The target was PhoU, a phosphate signaling complex protein from Tsukamurella ocularis.

Target sequence: MRSEFHQRLDDLAATLVAMCDVADEAIVAANIAFGDTDLAEAERAVELSGWLTRMQEQAEANVMSLLALQAPVGRDLRQAVTSIHLVGDLVRMGQLAQHIAKVVLRRYPNRTGGAARATLAQMGVLAHELTEATRETLVSHAPESADWIGARDNAMDALAANVFEVLMDGATGVSIPDAVDAVLLSRFYERYGDHAVAVARRIAFQATGRHSEPALNHPKFRAAPLWGSVVLRMTL

The starting design was a 72-residue minibinder: DREAYFARRSTRLLRAPLVFGIPLEEIEGYFARRAARGPEPELARRYLERVAREYPGLEGEVARRALEIARR

The site was largely helical. The target's M55, L48 and W51 offered nonpolar surface, with acidic D24, E25 and E47 and basic R44 and R54 also on display. The binder met it mainly with its first two helices and neighboring loops. All structures and binding outcomes here were computed, and nothing was measured. Each mutant was built on the best design so far, the incumbent. Changes were always in the binder, and the partners named for them belong to the target.

The first mutant changed R to L at position 34, in helix 2, where the arginine lay against the target's like-charged R44. By the model's reckoning, it was a stronger binder than the start, and it became the incumbent. Leucine still touched R44, probably keeping the nonpolar contact without the repulsion.

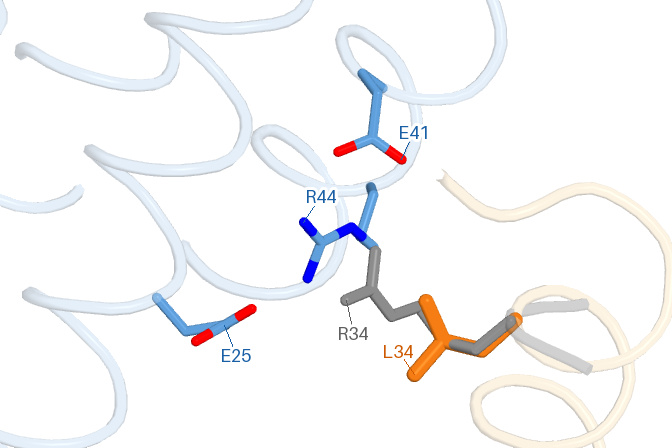
R to L at position 34 near the target's E41 and R44, with the old side chain gray, the new one orange and target residues blue. Here and below, any dashes link polar atoms that lie close in one sampled model; the discussion ignores those that don't recur across predictions.

Next came R to T at position 9, in helix 1, where arginine formed salt bridges with D24 and E25. The predicted interaction lost strength against the incumbent. Threonine only grazed E25, presumably lacking the reach and charge this acidic patch favored.

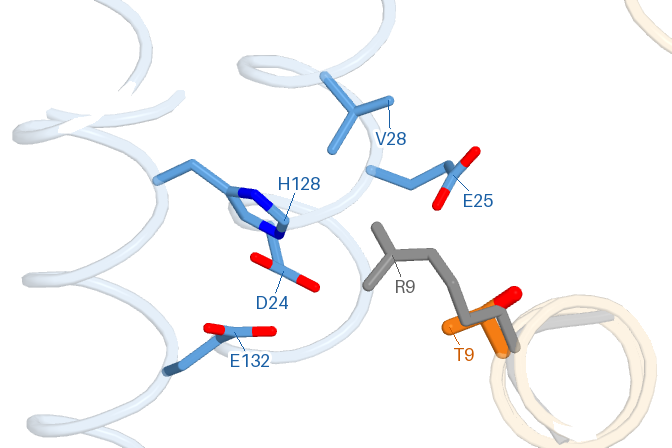
R to T at position 9, with the target's D24 and E25.

The change of L to N at position 13 replaced a helix 1 residue resting against V22 and E25. It was predicted to weaken binding greatly. The mutant could not be placed reliably on the target. A polar amide was probably a poor substitute for leucine beside a valine.

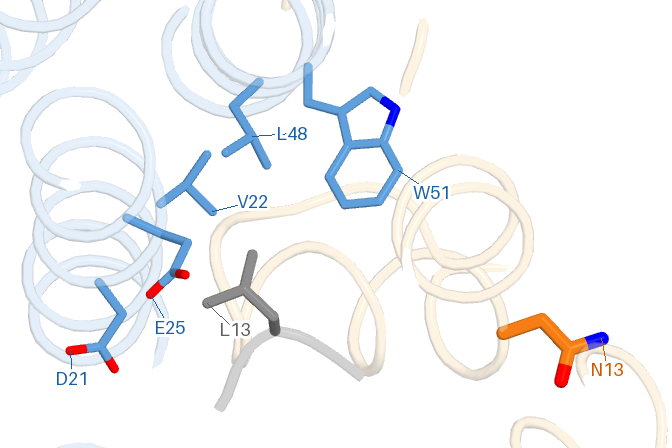
L to N at position 13, overlaid on the earlier pose, with the target's V22 and E25.

One mutant combined F to W at position 20 with L to A at position 34. The phenylalanine, in helix 1, had touched T15, A18, M55 and Q58, and the leucine had touched R44. With both applied, binding was expected to weaken. Tryptophan kept those partners except A18, alanine made no consistent contact, and the binder's L13 picked up L48. Either the larger ring or the lost leucine could have been responsible.

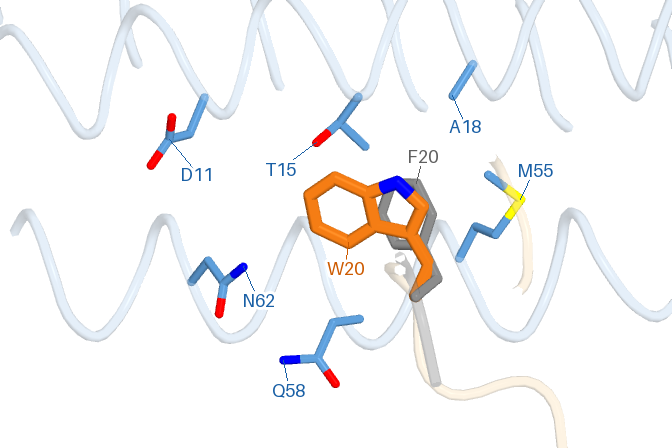
F to W at position 20, with the target's T15, A18, M55 and Q58.

The change of A to E at position 16 altered a helix 1 residue that sat against A18. In the model, this binder engaged the target far less tightly than the incumbent did. No dependable pose emerged, suggesting that this close, nonpolar spot could not take a larger, charged side chain.

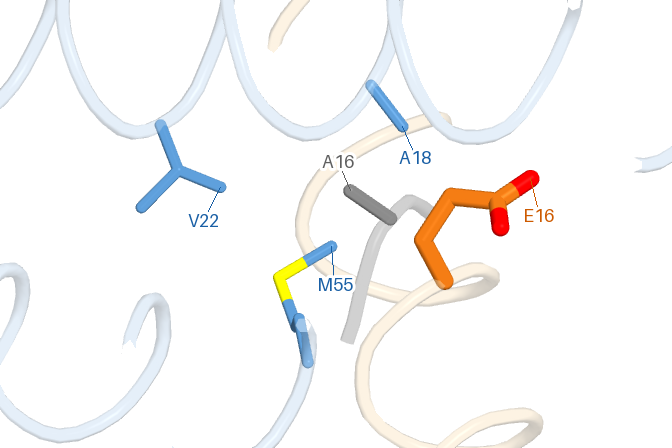
A to E at position 16, with the target's A18, V22 and M55.

In the loop between helices 1 and 2, I to Y at position 22 came with P to Y at position 23. Isoleucine had leaned on W51 and R54, while proline only brushed R54. Predicted binding went down sharply. The tyrosines merely skimmed Q58 and R54, respectively, and the binder's Y30, L34 and P39 lost contacts with L48, R44 and I32. The bulky pair may have unseated helix 2, though their effects could not be separated.

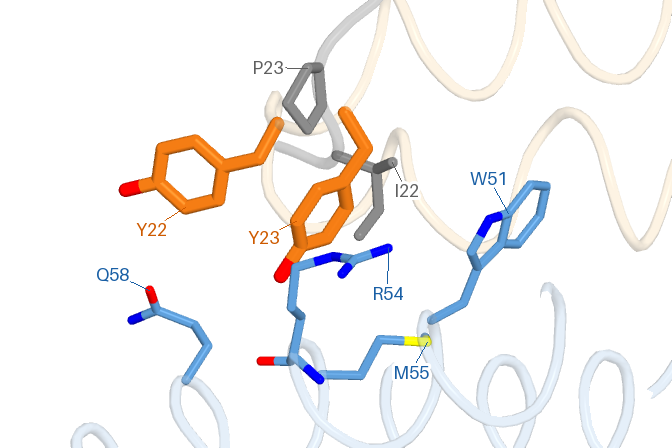
I to Y at position 22 and P to Y at position 23, with the target's W51, R54 and Q58.

Another mutant paired G to L at position 21 with E to N at position 26. The loop glycine had scarcely reached Q58, and the glutamate, in helix 2, had formed a salt bridge with R54. By the model's reckoning, this was a much weaker binder than the incumbent. Its placement was uncertain. Losing the charge pair or glycine's backbone freedom could each have contributed.

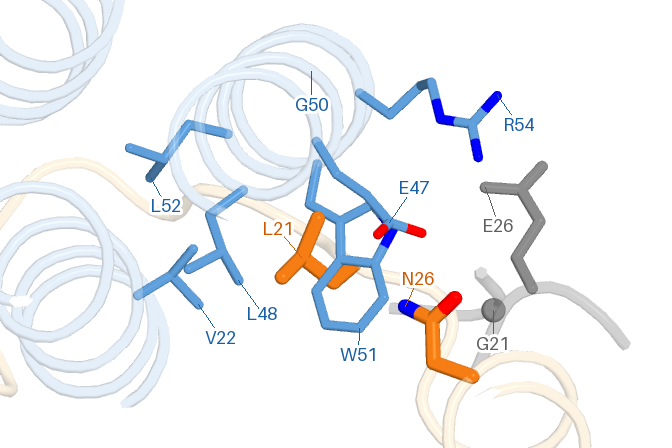
G to L at position 21 and E to N at position 26, overlaid on the earlier pose, with the target's W51 and R54.

The change of E to T at position 26 replaced that same partner of R54 on its own. The computed interaction lost a great deal of strength. Threonine lay against W51 and the pose shifted, bringing the binder's R9 onto V28 and its P23 onto R54. Both replacements at position 26 were neutral, so the salt bridge probably helped hold the binder in register.

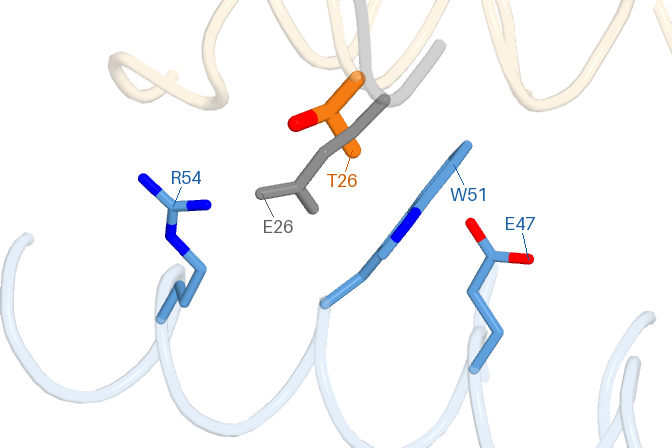
E to T at position 26, with the target's E47, W51 and R54.

Next, P to K at position 39 was joined by L to D at position 58. The proline, in a loop, had touched I32 and E41, while the leucine, in helix 4, had no regular partner. The pair was predicted to strengthen binding, and this mutant became the incumbent. Lysine bridged to D36 and D38 and still touched E41, while aspartate stayed off the target. The binder's R12 gained a salt bridge with D21, and its L34 left R44. Lysine suited the acidic loop, but this mutant alone could not assign the credit.

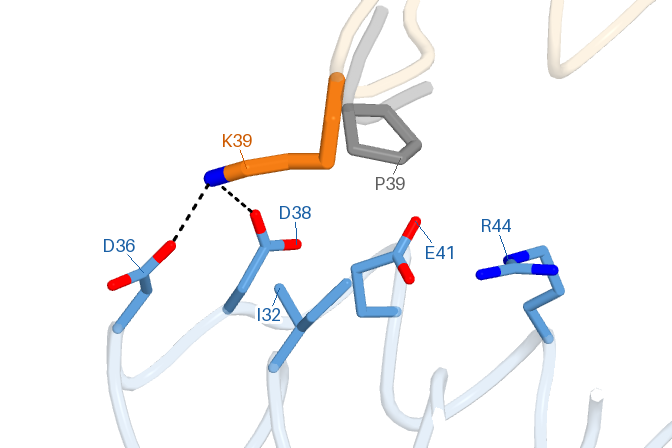
P to K at position 39, with the target's D36, D38 and E41.

A further mutant carried F to S at position 20 and P to W at position 23. Phenylalanine had nestled against T15, M55 and Q58, and proline had lightly touched R54. With these applied, binding was expected to weaken severely. The model found no trustworthy arrangement. Serine may have left a nonpolar patch uncovered, or tryptophan may have disturbed the loop.

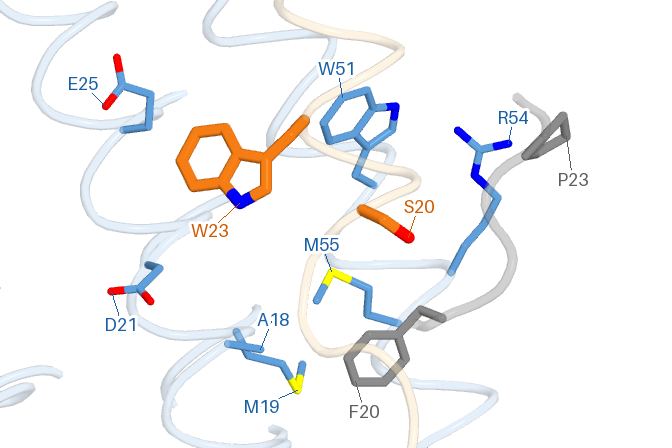
F to S at position 20 and P to W at position 23, overlaid on the earlier pose, with the target's R54 and M55.

The change of K to P at position 39 reverted the residue that bridged to D36 and D38 and touched E41. This binder was modelled as engaging the target about as tightly as the incumbent, which stayed. Proline returned to I32 and E41. The binder's Y5 hydrogen-bonded to E132, its L34 regained R44, and its R12 lost the bridge to D21. The lysine's salt bridges therefore seemed dispensable. The earlier gain may have owed something to the binder's D58, although contacts did not explain how.

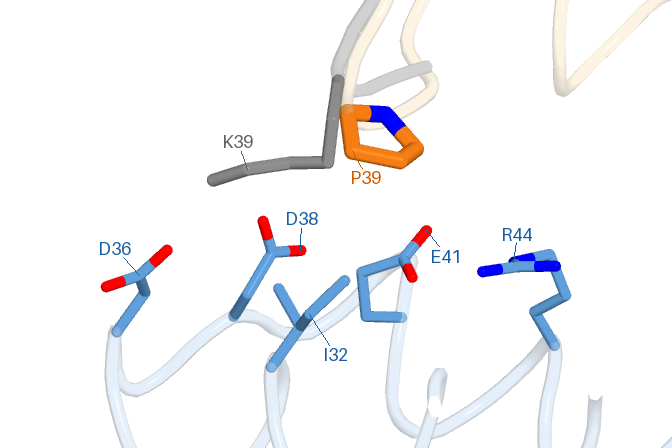
K to P at position 39, with the target's I32, D36, D38 and E41.

In helix 2, R to K at position 33 replaced the salt-bridge partner of E47. Predicted binding more or less stayed put, and the change was not kept. Lysine preserved the bridge, and the binder's Y30 gained contact with E47. Either positive side chain apparently served.

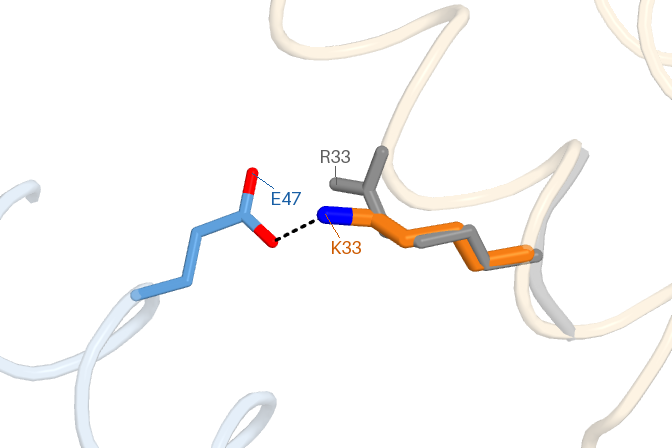
R to K at position 33, with the target's E47.

The change of K to R at position 39 again replaced the lysine facing D36, D38 and E41. By the model's reckoning, the mutant was about as good a binder as the incumbent, so lysine stayed. Arginine kept those contacts and added I32. With proline, lysine and arginine all comparable, this position looked tolerant.

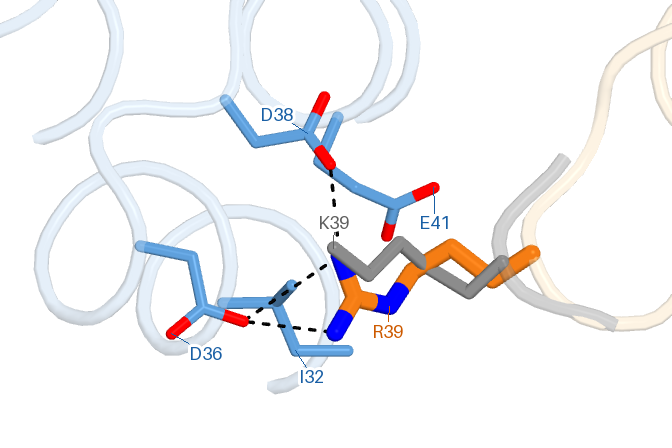
K to R at position 39, with the target's I32, D36, D38 and E41.

Then Y to V at position 30 was combined with K to E at position 39. The tyrosine, in helix 2, had hydrogen-bonded to R44 and lain against R44, L48 and W51, while the lysine paired with D36 and D38. The predicted interaction lost much of its strength. No reliable pose was found. Valine could hardly span the tyrosine's surface, and glutamate would face like charges, so either might have done the damage.

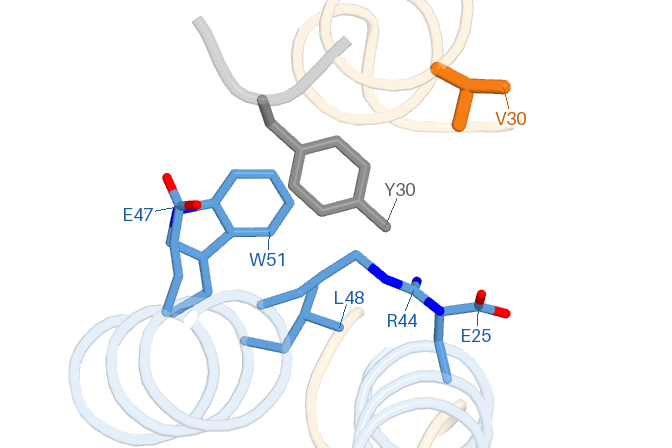
Y to V at position 30, overlaid on the earlier pose, with the target's R44, L48 and W51.

In helix 1, L to K at position 13 came with A to M at position 16. Leucine had touched E25 and W51, and alanine A18. The pair was predicted to weaken binding greatly. The binder adopted a different pose, in which neither new residue held a lasting contact. As with the single changes here, polarity at position 13 and bulk at position 16 were plausible causes.

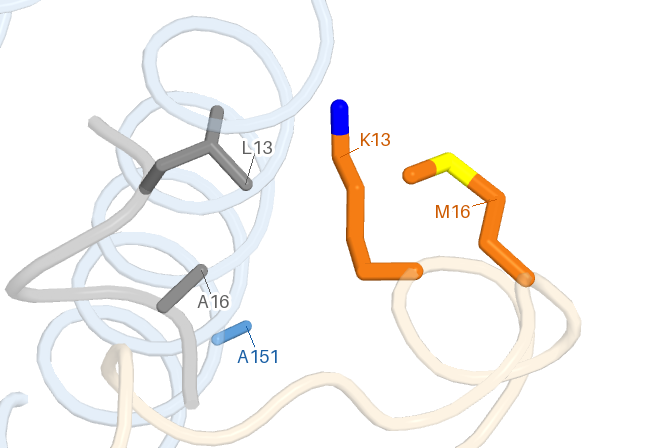
L to K at position 13 and A to M at position 16, with the earlier binder overlaid on the mutant's pose and the target's A151 drawn.

The change of P to T at position 17 replaced a helix 1 residue lying against W51. With it applied, binding was expected to strengthen, and the mutant became the incumbent. Threonine still touched W51. The binder's R9 added V28 and a hydrogen bond to the backbone of D24, its L13 traded E25 and W51 for V22, and its R12 lost the bridge to D21. Proline lacks a backbone NH, so replacing it may have let the helix settle more favorably.

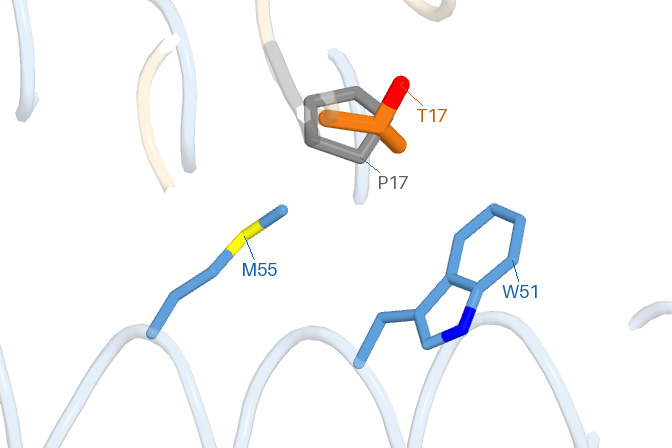
P to T at position 17, with the target's W51 and M55.

Another mutant joined R to V at position 9 with A to L at position 16. Arginine had bridged to D24 and E25, touched V28, and hydrogen-bonded to H128 and the backbone of D24. Alanine had rested on A18. In the model, this binder engaged the target far less tightly than the incumbent did. Its pose was unresolved. Lost charge and crowding both fitted earlier results, and their shares were unknown.

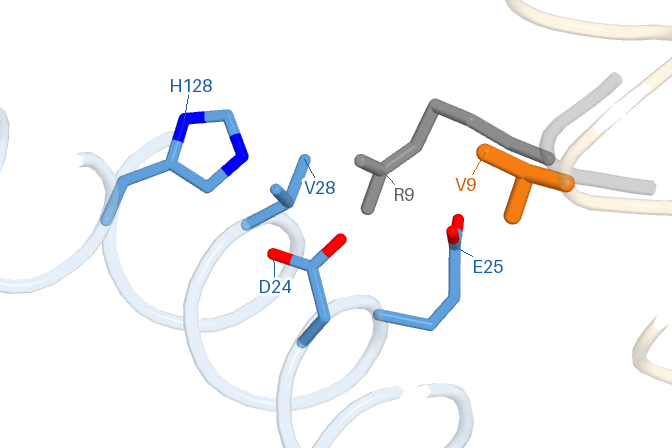
R to V at position 9, overlaid on the earlier pose, with the target's D24, E25, V28 and H128.

The change of R to L at position 9 came with Y to F at position 30. Arginine had engaged D24, E25, V28 and H128, while tyrosine hydrogen-bonded to R44 and covered L48 and W51. Predicted binding went down steeply. The model could not settle on a placement. Every neutral replacement at position 9 had fared poorly, which pointed to the lost arginine, but the missing tyrosine hydroxyl could also have mattered.

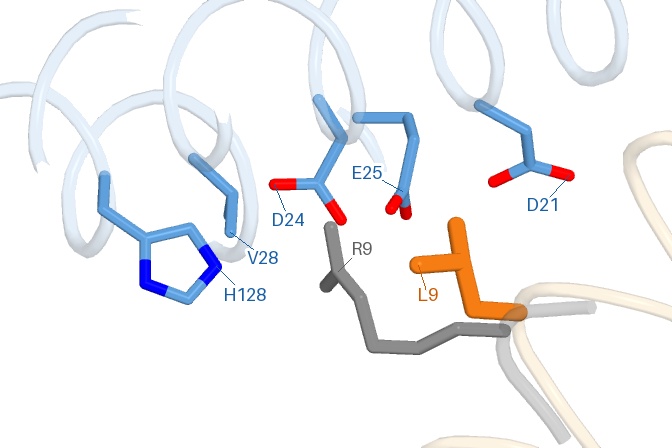
R to L at position 9, overlaid on the earlier pose, with the target's D24, E25, V28 and H128.

The best design overall carried P to T at position 17, R to L at position 34, P to K at position 39 and L to D at position 58. It was predicted to bind far better than the start, with a confidently modelled interface.

Final sequence: DREAYFARRSTRLLRATLVFGIPLEEIEGYFARLAARGKEPELARRYLERVAREYPGDEGEVARRALEIARR

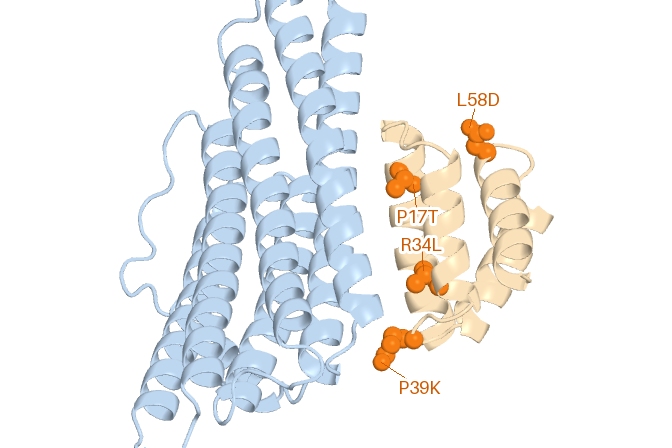
The whole final complex, with the target pale blue, the binder pale orange and the side chains that differ from the start as orange spheres.

Taken together, the predictions favored a nonpolar center flanked by matched charges. The binder's L13 met the target's V22 and L48, and a small A16 fitted against A18. The binder's F20, I22 and Y30 covered the surface around the target's M55, W51 and L48, although these three were only ever changed alongside other residues. Around that center, the predictions favored arginine at position 9 for the target's D24 and E25, and glutamate at position 26 for its R54. Either arginine or lysine served at position 33 opposite E47, and position 39 accepted a basic residue or proline.

The predictions also preferred threonine to proline at position 17, and leucine to arginine at position 34, near the target's R44. They argued against neutral residues at positions 9 and 26, polar residues at position 13, anything large at position 16 and, less certainly, bulky replacements in the loop at positions 21 to 23.